A proline set between two cysteines marks one edge of the binding site on this target, an HMA domain-containing protein. From that loop the site runs along a helix and across to a neighbouring strand. Structures here are computed, and each effect on binding is a model's judgement of the interface, not a measurement.

Target sequence: MKHLLLAASLGLAPVALQADEAETRLHVTGLTCPSCSYIVGTTLKRVDTVEIAEFTEGEAEDGIYVLRYDEAVTDPEALIAAVTGVGYGAALAAGSGS

Starting antibody Fv: VH: QVQLQESGPGLVKPSETLSLTCTVSGFSISRNSLVWVRQAPGKGLEWLGVIINSIMTIYNTPFTSRLTISVDTSKNQFSLKLSSVTAADTAVYYCARIQNFAFDHWGQGTLVTVSS VL: EIVLTQSPDFQSVTPKEKVTITCRASQSVYNFLHWYQQKPDQSPKLLIKHNSKLESGIPSRFSGSGSGTDFTLTINSLEAEDAATYYCQQDDGEPITFGQGTKLEIK

A model of the two together, with the target as the first chain:
Amino acid sequence: MKHLLLAASLGLAPVALQADEAETRLHVTGLTCPSCSYIVGTTLKRVDTVEIAEFTEGEAEDGIYVLRYDEAVTDPEALIAAVTGVGYGAALAAGSGS
Amino acid sequence: QVQLQESGPGLVKPSETLSLTCTVSGFSISRNSLVWVRQAPGKGLEWLGVIINSIMTIYNTPFTSRLTISVDTSKNQFSLKLSSVTAADTAVYYCARIQNFAFDHWGQGTLVTVSS
Amino acid sequence: EIVLTQSPDFQSVTPKEKVTITCRASQSVYNFLHWYQQKPDQSPKLLIKHNSKLESGIPSRFSGSGSGTDFTLTINSLEAEDAATYYCQQDDGEPITFGQGTKLEIK
């Protein structure tokens, strides 16, 4: 136990990285019923690490879910698959230059 | 035109099962999500559980061993059974519909008293 | 479980005045916070969904604001029929929970 090891530990940030939180906007379609958005939301929250930061209802029986998740655990393809697996349309919301 | 109405016995003996039915009109329960909420006299609102799309149920943690929510799509009804009741289960019981994560239509409520 | 704490528990208010009711969540509920009005011997009635979206048919004197953990219901120019108990409710986490309620009475 050398003071050099202690100094080295104090000189370095903890190696344990912060979980890399990713954020994805998912455009969901087929929201034709009053509780459809809740069904989709419940499905998404059951995907490991996923939180819904925002839901915005669209005008064409659609909506945008802003999702936060640990990208080491899941990814946008899994989020899309979860939504389509319960019978709704899903795609990444593209950035728009318009 | 959307309506929900609770029905069932107003008096239940301790240790027995409380059984209520919510009859809905103006929409079909088969493609909707519906909740049970209760309110003890002079107290606040307590969520009991939800049935989602007539398939999946989620119960509030204290009730997971005692509560069953079920549907009869042919009668457009969903039901609550709460077993092993005590005086603490005395409350007004409401059914309600979920719209965009909120409860947009509520039944009028029915008082259930648990007493010998 | 996410605890919602409302303030005040009770308020005696004068018609035409501005009233604010707060709801504090024990952790962020993002914008998944909703407000209900319950008059004596009646069912709860949805006022505001997703923090700030006024439900159809609700008077514009009602508004919601805030985000995350701190939310406010405002009644601008109180009317006599607004005497009721008000509840906040979150649907961000399971179980769904309500605040303990805020009762408004008219002086």

HC and LC mark the binder's heavy and light chains, each numbered sequentially rather than by an antibody scheme. Every step makes its substitutions on the baseline, the best design up to that point.

After HC N32D and LC E94D, the binder is predicted to gain affinity over the starting design. In CDR-H1, the asparagine only grazes target P34 and S35, whereas the aspartate rests against P34 and hydrogen-bonds to both the backbone and side chain of S35. A carboxylate suits the start of a helix, where backbone NH groups lack partners. This may outweigh the loss of the CDR-L3 salt bridge from LC E94 to target R46, though the two effects are not separated. Both substitutions enter the baseline.

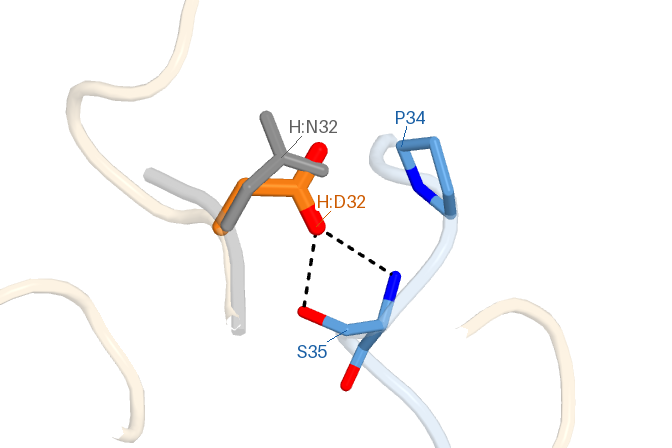
HC N32D beside target P34 and S35, with the old side chain gray, the new one orange and target residues blue. These views use one predicted model apiece and draw its polar contacts as dashes; the description keeps to bonds found in a majority of the models.

The complex with the binder bearing HC I55G is likely tighter than with the baseline, by prediction. Neither residue at this CDR-H2 position holds a steady target contact, and nearby HC I52 loses its packing against target Y38 and T42, so the contacts do not explain the gain. Glycine may let the loop turn more easily. It is carried forward.

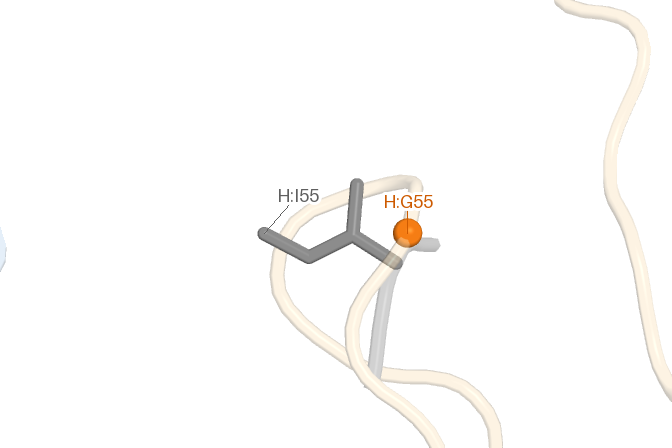
HC I55G, with no target residue near enough to draw.

The binder bearing HC I98V is expected to underperform the baseline by a wide margin. Valine in CDR-H3 still lies against target S35 and Y38, but the backbone-to-backbone hydrogen bond with S35 disappears, as does the bond from HC D32 to the S35 backbone. Isoleucine's extra carbon may seat the loop at the spacing these bonds need, and HC I98 stays.

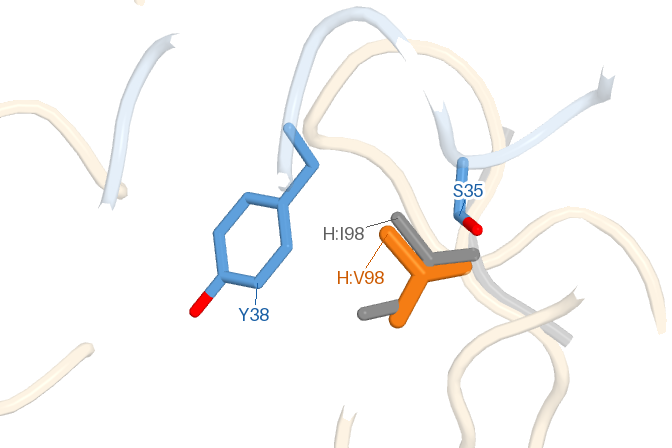
HC I98V with target S35 and Y38.

After LC D91E, the binder shows a large computed loss in affinity. Both CDR-L3 residues bond to target K45 through their backbone. Elsewhere, LC K53 gains a salt bridge to target E57, but HC D32 loses its hydrogen bonds to target S35. The longer side chain perhaps shifts how the Fv sits, and the baseline keeps aspartate.

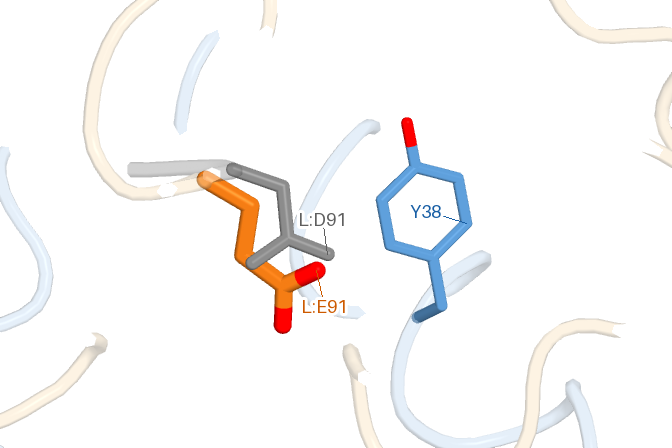
LC D91E near target Y38.

With HC S33A, the modelled complex is likely tighter than with the baseline. This CDR-H1 position gives up a side-chain hydrogen bond to target S35 and keeps its backbone bond, while HC N100 gains a bond to target S37. The hydroxyl may not have repaid the cost of shedding its water. Alanine joins the baseline.

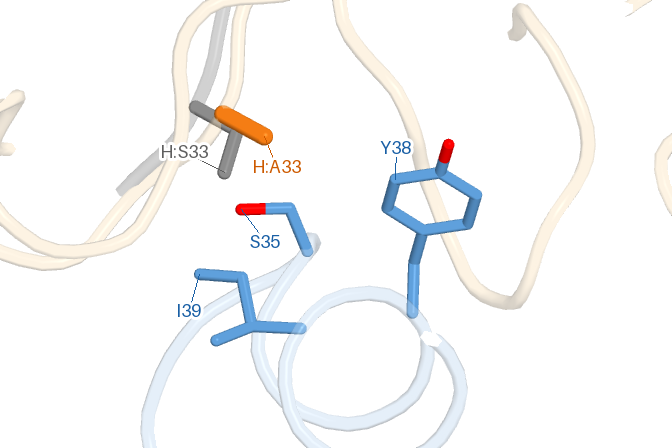
HC S33A among target S35, Y38 and I39.

The binder bearing LC Y30F and LC F32W is predicted to fall far short of the baseline. In CDR-L1, LC F30 lacks the hydroxyl that bonded to target E51 and retains only the contact with target A53. LC W32 keeps the packing against target I52, E54 and F55 and adds a bond to the I52 backbone. Either the lost contacts or the bulkier ring could be responsible, and neither substitution is kept.

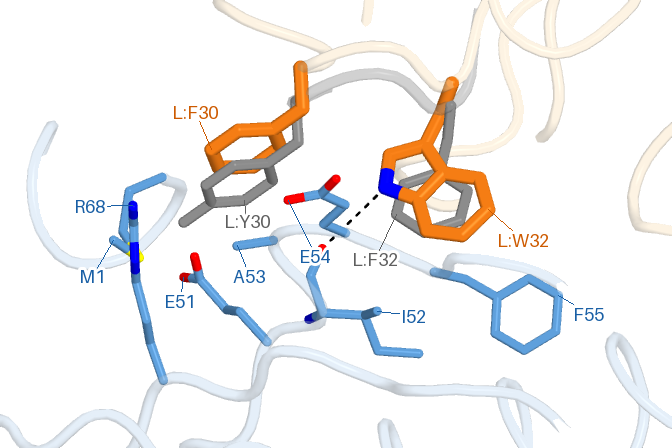
LC Y30F and LC F32W along target E51 to F55.

After HC R97F and HC I98T, a steep loss in affinity is predicted. In the baseline, HC R97 leans on target P34 and HC I98 engages target S35 and Y38. The variant cannot be placed reliably on the target, so its contacts are unknown. A shorter, more polar threonine plausibly repeats the difficulty seen with valine, but replacing arginine may also matter. Both are dropped.

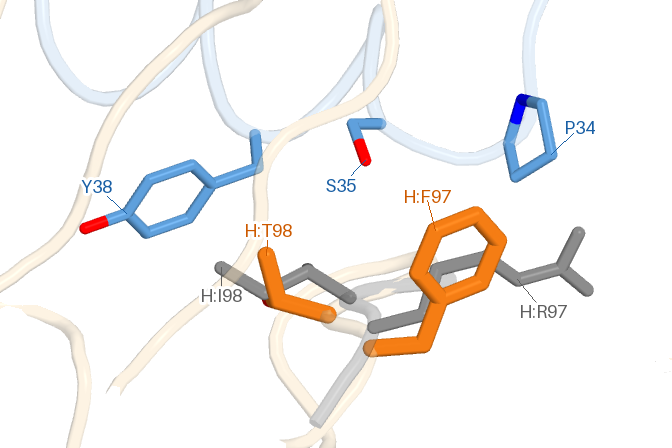
HC R97F and HC I98T with target P34, S35 and Y38.

With HC N100E, the computed complex is likely looser than with the baseline. This CDR-H3 residue keeps its backbone bond to target P34 and its contact with target F55. However, the amide's hydrogen bonds to target S37 and E57 are gone, and a negative charge now sits beside E57. Repulsion is a reasonable explanation, and asparagine remains.

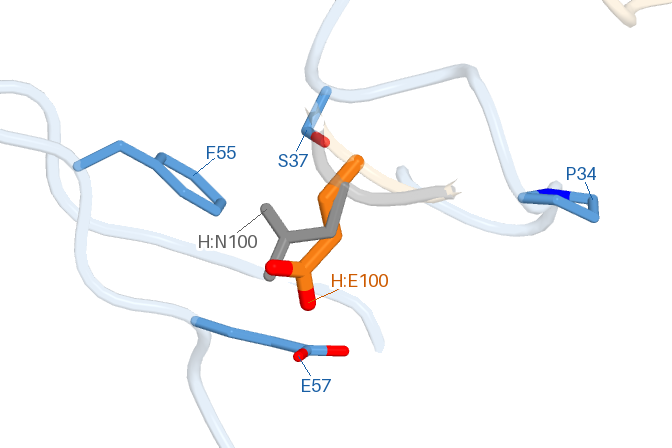
HC N100E facing target P34, S37, F55 and E57.

The binder bearing HC R31K and LC F32M is expected to underperform the baseline. Arginine in CDR-H1 hydrogen-bonds to target T32 and Y88, while lysine only rests against target C33. Methionine reaches target I52 but loses the ring's contacts with E54 and F55. Either loss could account for the result, and the baseline is unchanged.

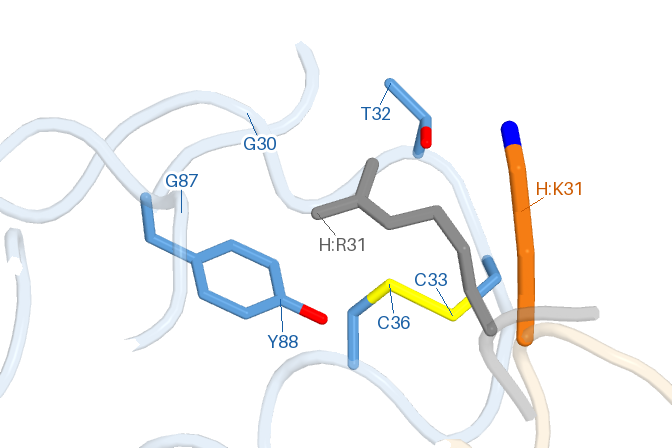
HC R31K near target T32, C33 and Y88.

After HC D32S and LC D94E, predicted affinity is roughly at parity with the baseline. Serine merely brushes target S35, giving up aspartate's hydrogen bonds, while the longer glutamate regains the salt bridge to target R46. The effects may cancel, or both may be small. The baseline retains both aspartates.

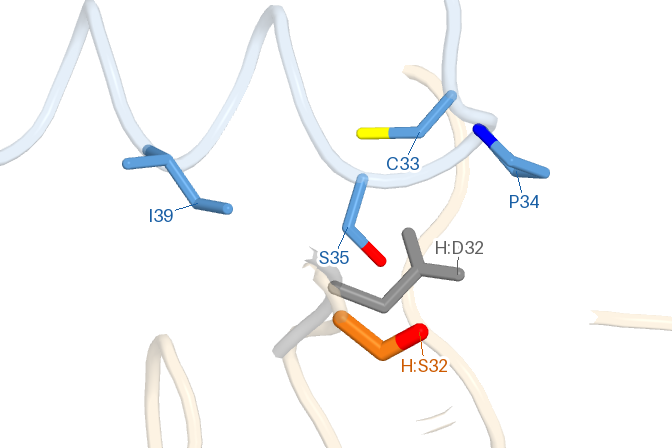
HC D32S with target C33, P34, S35 and I39.

With HC R97A and LC D94T, the modelled complex is likely much looser than with the baseline. Alanine loses arginine's packing against target P34, and threonine loses only a glancing contact with target Y38. The arginine is thus the likelier cause, perhaps also as a support for CDR-H3, though it is not tested alone. Neither substitution goes forward.

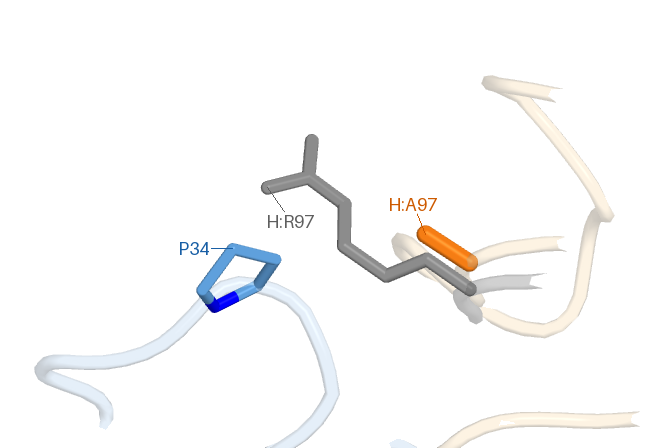
HC R97A beside target P34.

The binder bearing HC I98G and HC Q99H greatly underperforms the baseline in the prediction. The original CDR-H3 pair covers target P34, S35 and Y38, and the variant has no dependable bound arrangement to compare. Glycine removes a hydrophobic side chain and frees the backbone, which could unsettle the loop, but histidine may contribute. Both are set aside.

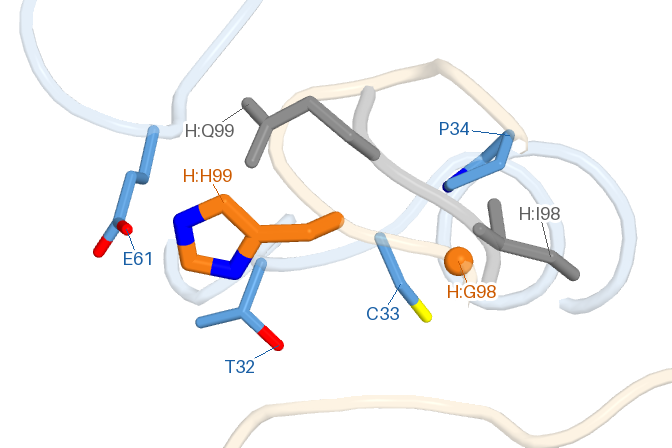
HC I98G and HC Q99H near target T32, C33, P34 and E61, with the old binder overlaid on the new pose.

After HC D32G and LC I96Y, the binder is expected to lose much of the baseline's affinity. HC D32 bonds to target S35, while LC I96 in CDR-L3 just skims target Y38. The variant's placement is too uncertain to give new contacts. Since serine is tolerated at HC 32 alongside LC E94, glycine's flexibility or crowding by tyrosine may matter beyond the lost carboxylate. The baseline stands.

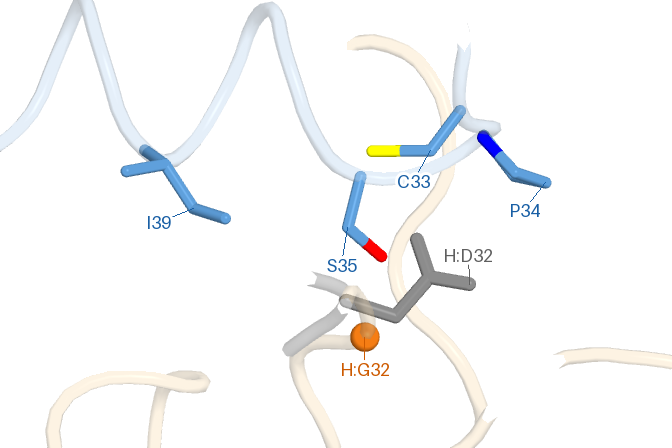
HC D32G with target C33, P34, S35 and I39.

With HC N53Y and LC Y30H, the predicted complex is likely tighter than with the baseline. Tyrosine in CDR-H2 meets target I39 as asparagine did, but offers it a broader nonpolar face. Histidine trades the hydrogen bond to target E51 for one to the target I52 backbone, and neighbouring LC N31 now touches target E54 and bonds to the F55 backbone. Either better packing or a closer fit along the strand could explain the gain. Both substitutions are adopted.

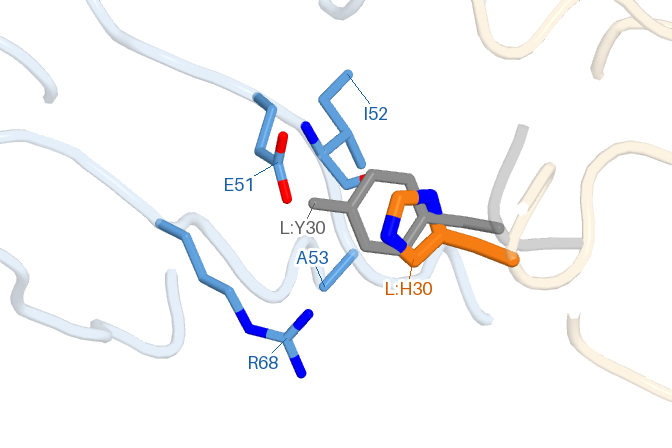
LC Y30H beside target E51, I52, A53 and R68.

The binder bearing HC Y53S and HC N100V is predicted to perform far below the baseline. Serine no longer reaches target I39. Valine keeps the backbone bond to target P34 and adds one to target Y38, but its side chain cannot hydrogen-bond to target S37 or E57. LC N31 also lets go of the strand. The cost cannot be divided between the substitutions, and neither is kept.

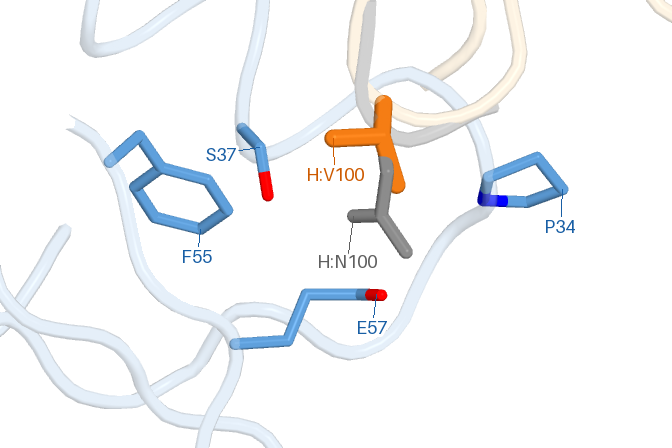
HC N100V with target P34, S37, F55 and E57.

The best design overall carries HC N32D, S33A, N53Y and I55G with LC Y30H and E94D. Its interface is modelled with confidence, and its predicted binding is far better than that of the starting design.

Final sequence: VH: QVQLQESGPGLVKPSETLSLTCTVSGFSISRDALVWVRQAPGKGLEWLGVIIYSGMTIYNTPFTSRLTISVDTSKNQFSLKLSSVTAADTAVYYCARIQNFAFDHWGQGTLVTVSS VL: EIVLTQSPDFQSVTPKEKVTITCRASQSVHNFLHWYQQKPDQSPKLLIKHNSKLESGIPSRFSGSGSGTDFTLTINSLEAEDAATYYCQQDDGDPITFGQGTKLEIK

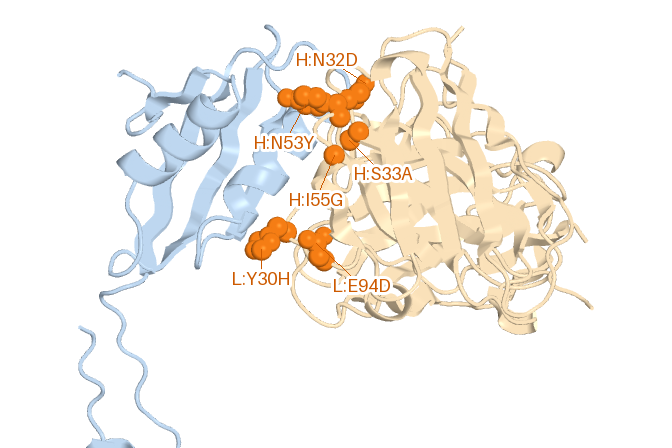
The whole final complex, with the target pale blue, the binder pale orange and side chains that differ from the start as orange spheres.

The predictions favor a binder that grips target P34 and S35, where the loop becomes a helix. That means a hydrogen-bond acceptor such as aspartate at HC 32, a small alanine at HC 33, the full isoleucine at HC 98 against target Y38, and the long side chains of HC R97 and Q99 against the proline. HC 100 is best as a neutral amide between target S37 and E57, next to the ring of HC F101 on target Y38 and F55.

Around this core, the favored design has glycine at HC 55, tyrosine at HC 53 on target I39, and LC H30, N31 and F32 supplying hydrogen bonds and ring packing along the strand. LC D91 and D92 hold target K45 through their backbones, while a salt bridge to target R46 appears optional. The clearest things to avoid are a shorter side chain at HC 98, a longer acid at LC 91 and a negative charge facing target E57. Paired substitutions also argue, less directly, against replacing HC R97 or LC F32.